# Designing a minibinder for Meloidogyne major sperm protein

The target is major sperm protein from Meloidogyne.

Target sequence: MYLCVNFRTNSKTDCSTERIVGFNYVNEPIKFKSRPIKLSLYPEQLKYTKGGGFRIIEITNLGEQRIAIKVKSTNKKLFYAKPVFAFITSKSTTFIHIYRTNSESDCPEKIVIHAVEVSHLETDPANSFNSLLGEFGEQFNIEIEINDKN

Starting binder: MREIEVRRRGNVEITVYETDDPDVLIIEIRITPTRDPRRRMKPKEIINEVLDIIARRFGISRSEMGGVDIEMERIEPDFVRVRARRRRQ

The two are predicted to dock like this:
């Protein structure tokens, strides 16, 4: 059986990659609504040289609900996050380390913070991203700038 | 609103309500966190179940689902309300 929920293409994080559109049998998208997730992300842009290295993102949950986050990037071979999954309780801050490998690439890339509200019964921050509840999350972008001063 | 069906599968309970408007169906989904991934219904499975319910209750096929507006709203962390509205001409 075939559903449109899992079959979308958003092309191209490596400047030329074509993605295969999945099969769906529903012509209209399902609208997903949820309470807004209020985050403070600092910085809103990460700056690297082509030599790469570690940078830190500070994420503060400004809202009243516990959330889980998943740290993603538009190029998983180039960027690595630690941790990839975390809980952030109301009004709390967490820090994410983002490593960029040494690479000549200067394609536009982003770090994407995917945030979802979670039940107080949830014990593993990764679980919500493998369920329907992950469809109600919000995504927040952190832009990557390559600044080759050396 | 009147409850007309309850389905339970894995970590999910789906309750179907009819409304005073014959073109509007309300479906409520309760999702209990589970550590057992075999018990966890996948997004596709939940969406399929919901679409099958909508199709059956409106007397349409899955291929006719393009005529139905579907909105899913997360009311609470473990509770989703679906509003399905069949469009008229």
């Amino acid at each position: 059986m075939y559903l449109c929920v899992n079959f979308r293409t958003n092309s191209k994080t490596d400047c030329s990659t074509e993605r295969i559109v999945g099969f769906n049998y529903v012509n209209e998208p399902i609208k997903f609504k949820s309470r807004p997730i209020k985050l403070s992300l600092y910085p809103e842009q990460l700056k690297y040289t082509k030599g790469g290295g570690f940078r830190i993102i500070e994420i503060t949950n400004l809202g009243e609900q516990r959330i889980a986050i998943k740290v993603k990037s538009t190029n998983k071979k180039l960027f690595y996050a630690k941790p990839v999954f975390a809980f952030i309780t109301s009004k709390s801050t967490t820090f994410i380390h983002i490593y960029r490998t040494n690479s000549e690439s200067d394609c536009p890339e982003k770090i994407v913070i995917h945030a979802v509200e979670v039940s107080h019964l949830e014990t593993d921050p990764a679980n919500s991203f493998n369920s329907l509840l992950g469809e109600f999350g919000e995504q927040f972008n952190i832009e990557i700038e390559i600044n080759d001063k050396n | 609103m009147r409850e007309i069906e309850v389905r339970r599968r894995g970590n999910v309970e789906i309750t179907v309500y009819e409304t005073d408007d014959p073109d509007v169906l309300i479906i409520e989904i309760r999702i209990t966190p589970t550590r057992d991934p075999r018990r966890r219904m996948k997004p596709k499975e939940i969406i399929n179940e919901v679409l099958d319910i909508i199709a059956r209750r409106f007397g349409i096929s899955r291929s006719e689902m393009g005529g139905v507006d579907i909105e899913m709203e997360r009311i609470e962390p473990d509770f989703v309300r679906v509003r399905a509205r069949r469009r008229r001409q």

All structures and binding outcomes here are computed predictions, with no affinity measurements behind them.

## The first helix and the strand pairing

The first design makes Leu51Trp in the binder's first helix, where leucine only grazes target Val26. It ranks lower than the starting binder. Tryptophan reaches target Ile30 while binder Ile70 loses its contact there, so the large ring may displace a useful interaction.

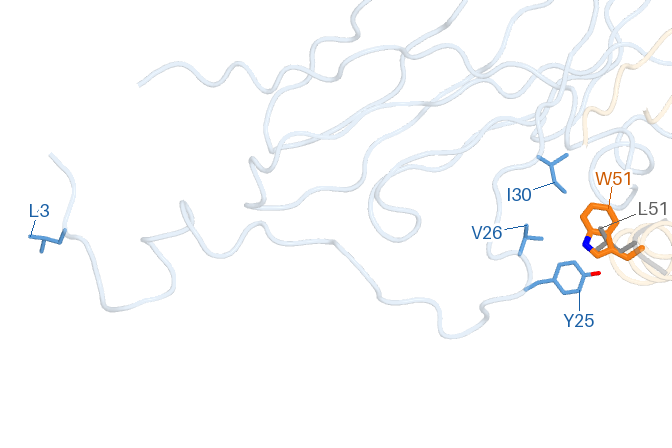
Leu51Trp near target Tyr25, Val26 and Ile30, with the old side chain gray, the new one orange and target residues blue. The close-ups each come from a single predicted structure, whose polar contacts are dashed; the text goes by what most predictions agree on, which may be fewer bonds.

Met72Gln alters the binder's fourth strand. Methionine nestles against target Ile30, Phe32 and Phe136, and its backbone hydrogen-bonds to Lys31 and Lys33. The substitution is predicted to weaken binding greatly. No reliable bound arrangement emerges, probably because a polar amide is costly to bury among these hydrophobic residues.

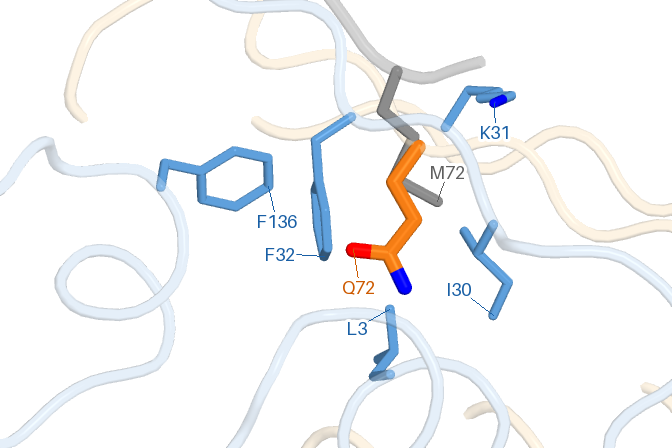
Met72Gln with target Ile30, Phe32 and Phe136.

Back in the first helix, Ile46Thr replaces a side chain resting on target Leu132. This design ranks higher and becomes the incumbent. Threonine still meets Leu132, and binder Arg74 loses contact with target Ser34. The contacts do not explain the gain.

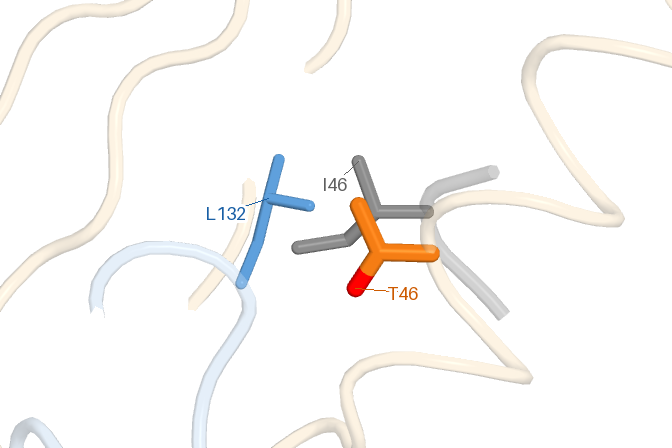
Ile46Thr beside target Leu132.

## Around Leu132 and the flanking charges

Ile29Tyr sits in the binder's third strand, where isoleucine brushes target Leu132. By the model, the design is less likely to bind. Tyrosine finds no lasting partner, binder Ile31 loses Leu132, and binder Asp69 comes near the like-charged target Glu28. The bulky ring may disturb the local fit.

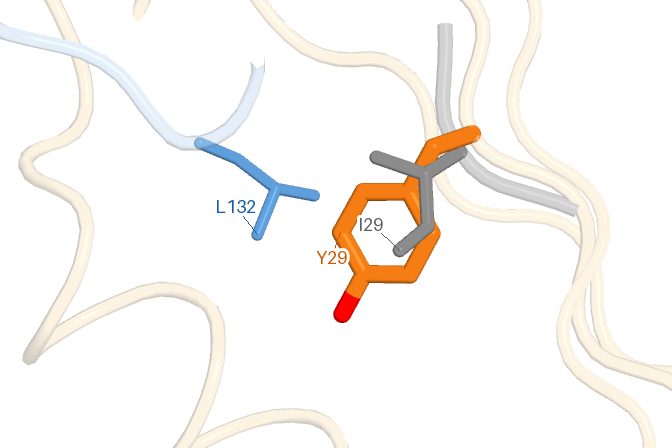
Ile29Tyr near target Leu132.

Glu73Gln removes a charge from the fourth strand, where glutamate lies against target Lys33. The ranking is essentially unchanged, so Ile46Thr remains the only substitution kept. Glutamine holds the same contact, suggesting that the charge contributes little.

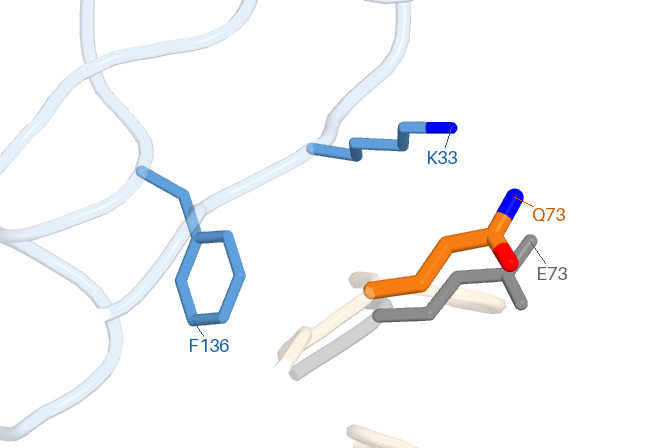
Glu73Gln with target Lys33 and Phe136.

Near the binder's C-terminus, Arg87Asn shortens a loop residue that skims target Glu28. It is predicted to be tolerated, without advantage. Asparagine has no persistent contact, and binder Leu51 loses target Val26; both original contacts were probably too faint to matter.

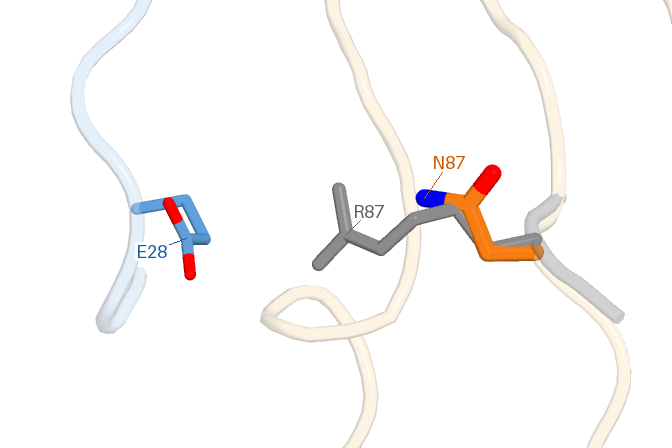
Arg87Asn near target Glu28.

Ile31Val trims a third-strand side chain that touches target Leu132 and Leu133. Predicted binding stays about level. Valine keeps only Leu133, but binder Ile29 closes onto Leu132, which may compensate.

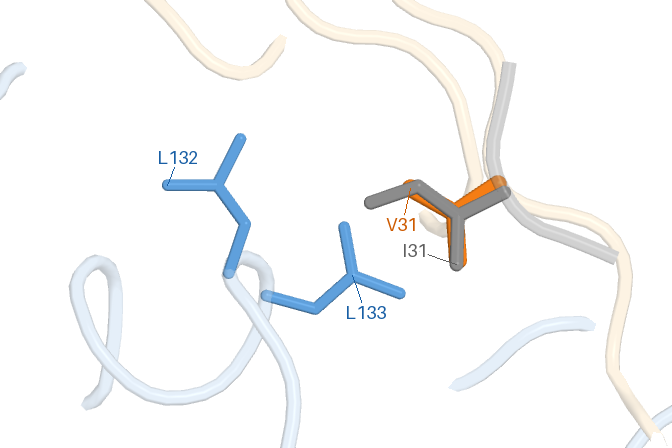
Ile31Val with target Leu132 and Leu133.

Lys44Glu reverses a charge in the first helix, at a position with no consistent target contact. The design ranks alongside the incumbent. Glutamate grazes target Tyr25, binder Arg74 regains target Ser34, and binder Thr34 loses a backbone hydrogen bond to target Asn127. These shifts may offset one another.

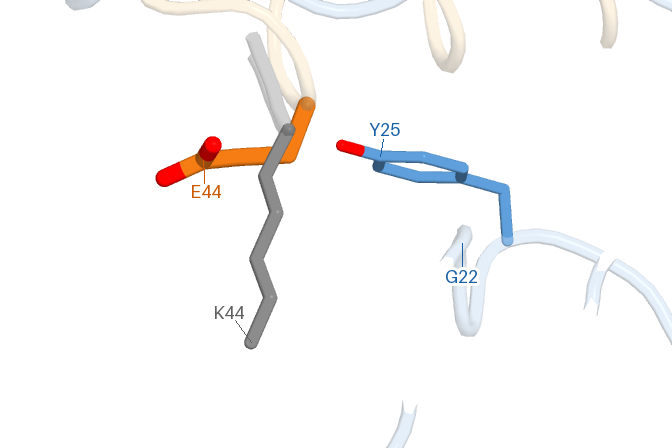
Lys44Glu near target Gly22 and Tyr25.

## The Thr123 loop and the fourth strand

Arg35Asn changes a binder loop residue that hydrogen-bonds to target Thr123. It is predicted to strengthen binding and joins Ile46Thr in the incumbent. Asparagine bonds to both Thr123 and Asn127, and binder Arg40 settles against Asn127. A short amide, able to donate and accept hydrogen bonds, plausibly fits this polar patch better than a long, flexible arginine.

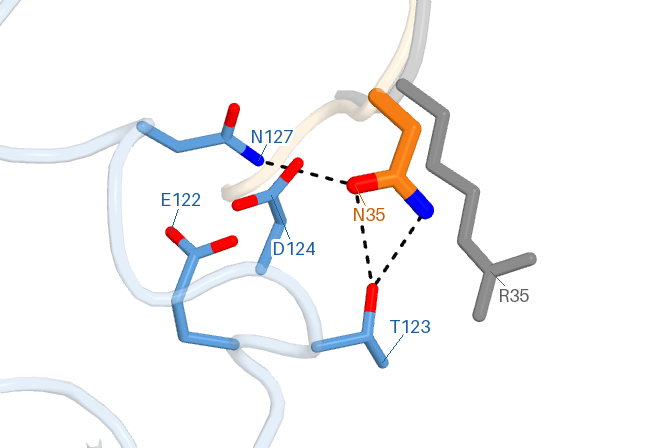
Arg35Asn with target Thr123 and Asn127.

In the fourth strand, Glu76Gln neutralizes a glutamate that forms a salt bridge with the target's Arg35. The model sees little difference. Glutamine makes only glancing contact with that arginine, so the bridge appears dispensable, perhaps because water competes for both charges.

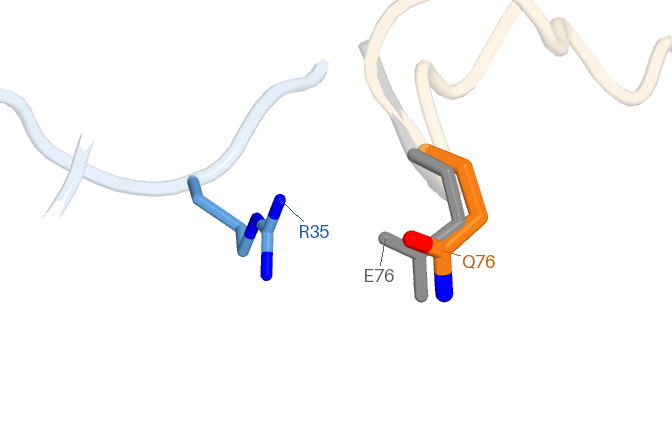
Glu76Gln beside target Arg35.

Ile70Glu introduces a charge into the same strand, where isoleucine leans on target Ile30 and pairs its backbone with Lys31. The design ranks far lower. The binder shifts position, leaving glutamate with only a faint contact to target Met1. Binder Glu71 loses its packing and salt bridge with target Lys33, and binder Pro43 leaves target Asn130. A carboxylate against hydrophobic Ile30 probably destabilizes the strand pairing.

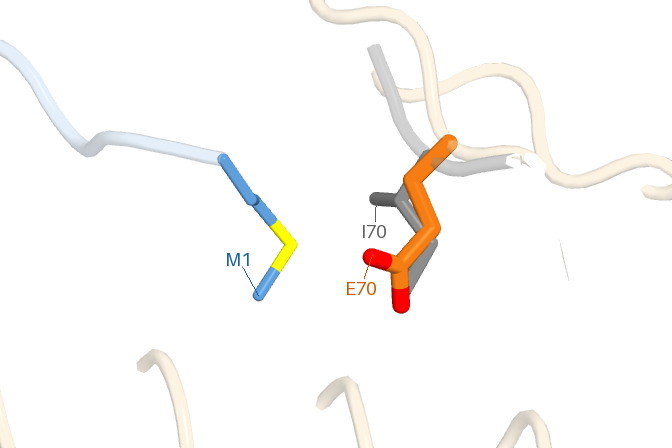
Ile70Glu with target Met1, the old binder laid onto the new pose.

## The ends of the first helix

Leu51Ile revisits a helix position that, in the incumbent, has no stable target contact. The substitution is predicted to be neutral. Isoleucine just brushes target Ile30. Taken with the tryptophan result, this suggests room for a medium aliphatic side chain but not a large ring.

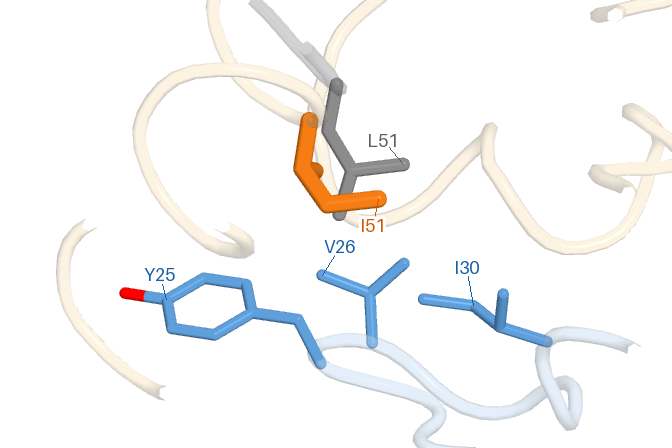
Leu51Ile near target Tyr25, Val26 and Ile30.

At the start of the helix, Pro43Gly removes a ring that rests against target Asn130, Ser131 and Leu132. The model rates this design more likely to bind, and it becomes the incumbent, retaining Ile46Thr/Arg35Asn. Glycine forms a backbone-to-backbone hydrogen bond with Asn130. Binder Ile29 and Val80 gain contact with target Leu132, and binder Ile47 trades target Phe23 for Glu135. Binder Arg40 loses its hydrogen bond to target Asn127 and its contact with Asn130. Glycine has the backbone NH that proline lacks and takes up less room, which may let the helix seat more closely.

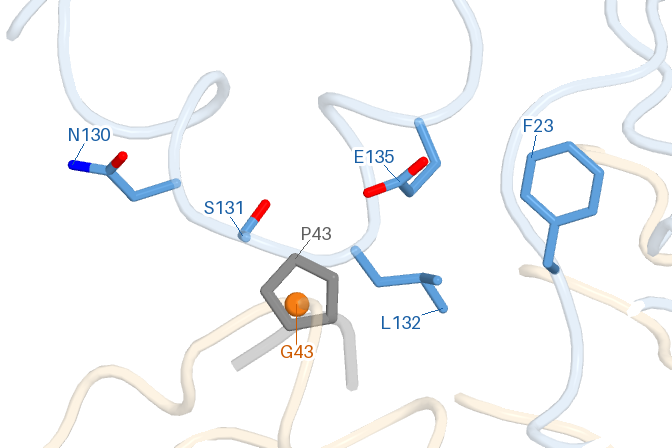
Pro43Gly with target Asn130, Ser131, Leu132 and Glu135.

## Binder loops and the strand's face near Lys33

Gly67Ser adds a small side chain to a binder loop position that makes no regular contact with the target. The ranking hardly moves. Serine finds no partner either, which likely accounts for the indifference.

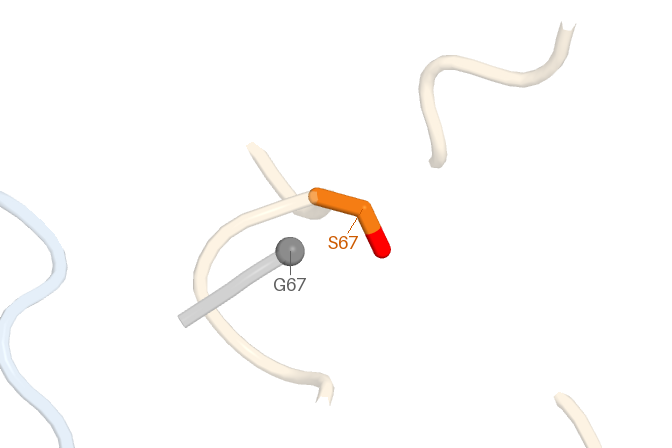
Gly67Ser, with no target residue close enough to draw.

Glu73Ser shortens the fourth-strand glutamate lying along target Lys33. It is predicted to be tolerated but brings no gain. Serine only skims target Lys33 and Phe136. Since glutamine is also neutral, neither charge nor length seems important here.

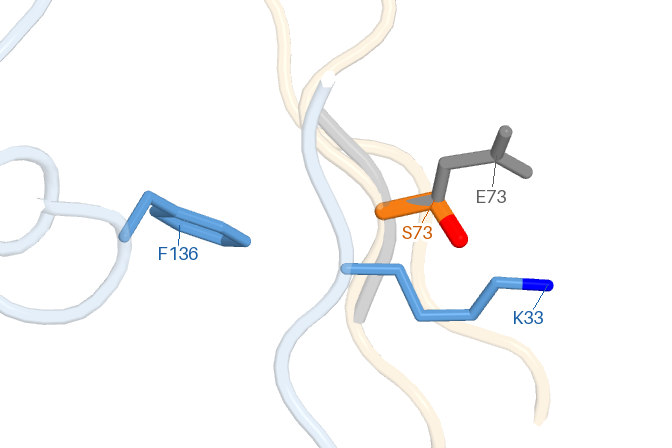
Glu73Ser with target Lys33 and Phe136.

Just before the first helix, Lys42Arg replaces a lysine in light contact with target Asn130 and Ser131. Predicted binding is much the same. Arginine keeps both the charge and those faint contacts, so little probably changes for the target.

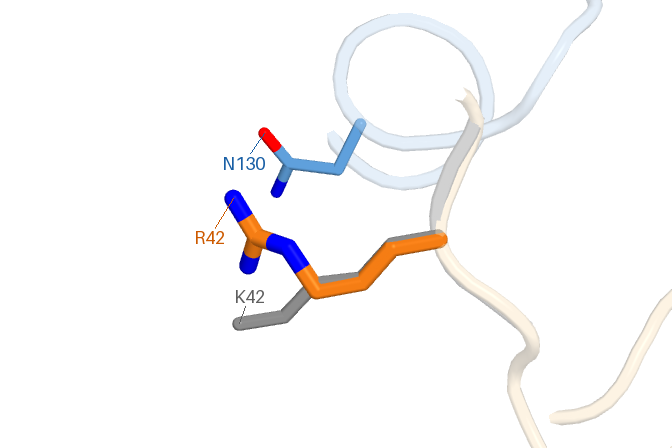
Lys42Arg near target Asn130.

Glu71Asp shortens a fourth-strand residue that touches target Lys31 and Lys33 and forms a salt bridge with the latter. The design ranks about even with the incumbent, which stays. Aspartate retains only Lys31, suggesting that this salt bridge is also expendable.

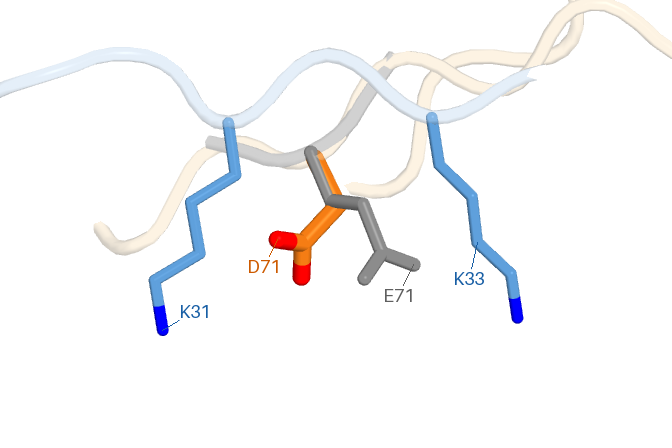
Glu71Asp with target Lys31 and Lys33.

## What the target wants

The best design carries Arg35Asn/Pro43Gly/Ile46Thr. It ranks far above the starting binder, and its interface is predicted with confidence.

Best binder: MREIEVRRRGNVEITVYETDDPDVLIIEIRITPTNDPRRRMKGKETINEVLDIIARRFGISRSEMGGVDIEMERIEPDFVRVRARRRRQ

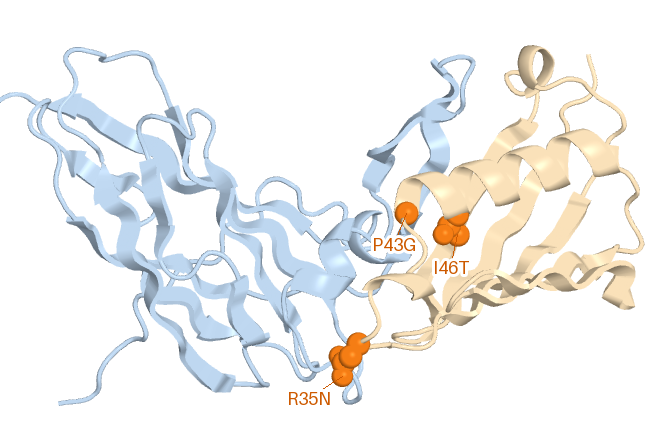
The whole complex, with the target pale blue, the binder pale orange and side chains changed from the start as orange spheres.

The predictions favor a binder strand whose backbone pairs with target Lys31 and Lys33, with hydrophobic side chains at binder positions 70 and 72 covering target Ile30, Phe32 and Phe136. Binder Arg74 extends that pairing and reaches target Glu117, Leu133 and Phe136, though it is never substituted here.

Around target Leu132, they favor compact side chains: isoleucine at binder position 29, isoleucine or valine at 31 and threonine at 46, alongside the untested Ile47 and Val80. Glycine at binder position 43 is preferred for its modelled backbone bond to target Asn130, and asparagine at 35 for its bonds to target Thr123 and Asn127.

Binder positions 42, 44, 67, 71, 73, 76 and 87 accept the single substitutions tried, even those that break a salt bridge. The predictions argue against large aromatic rings at binder positions 29 and 51 and, most strongly, against polar or charged replacements for Ile70 and Met72.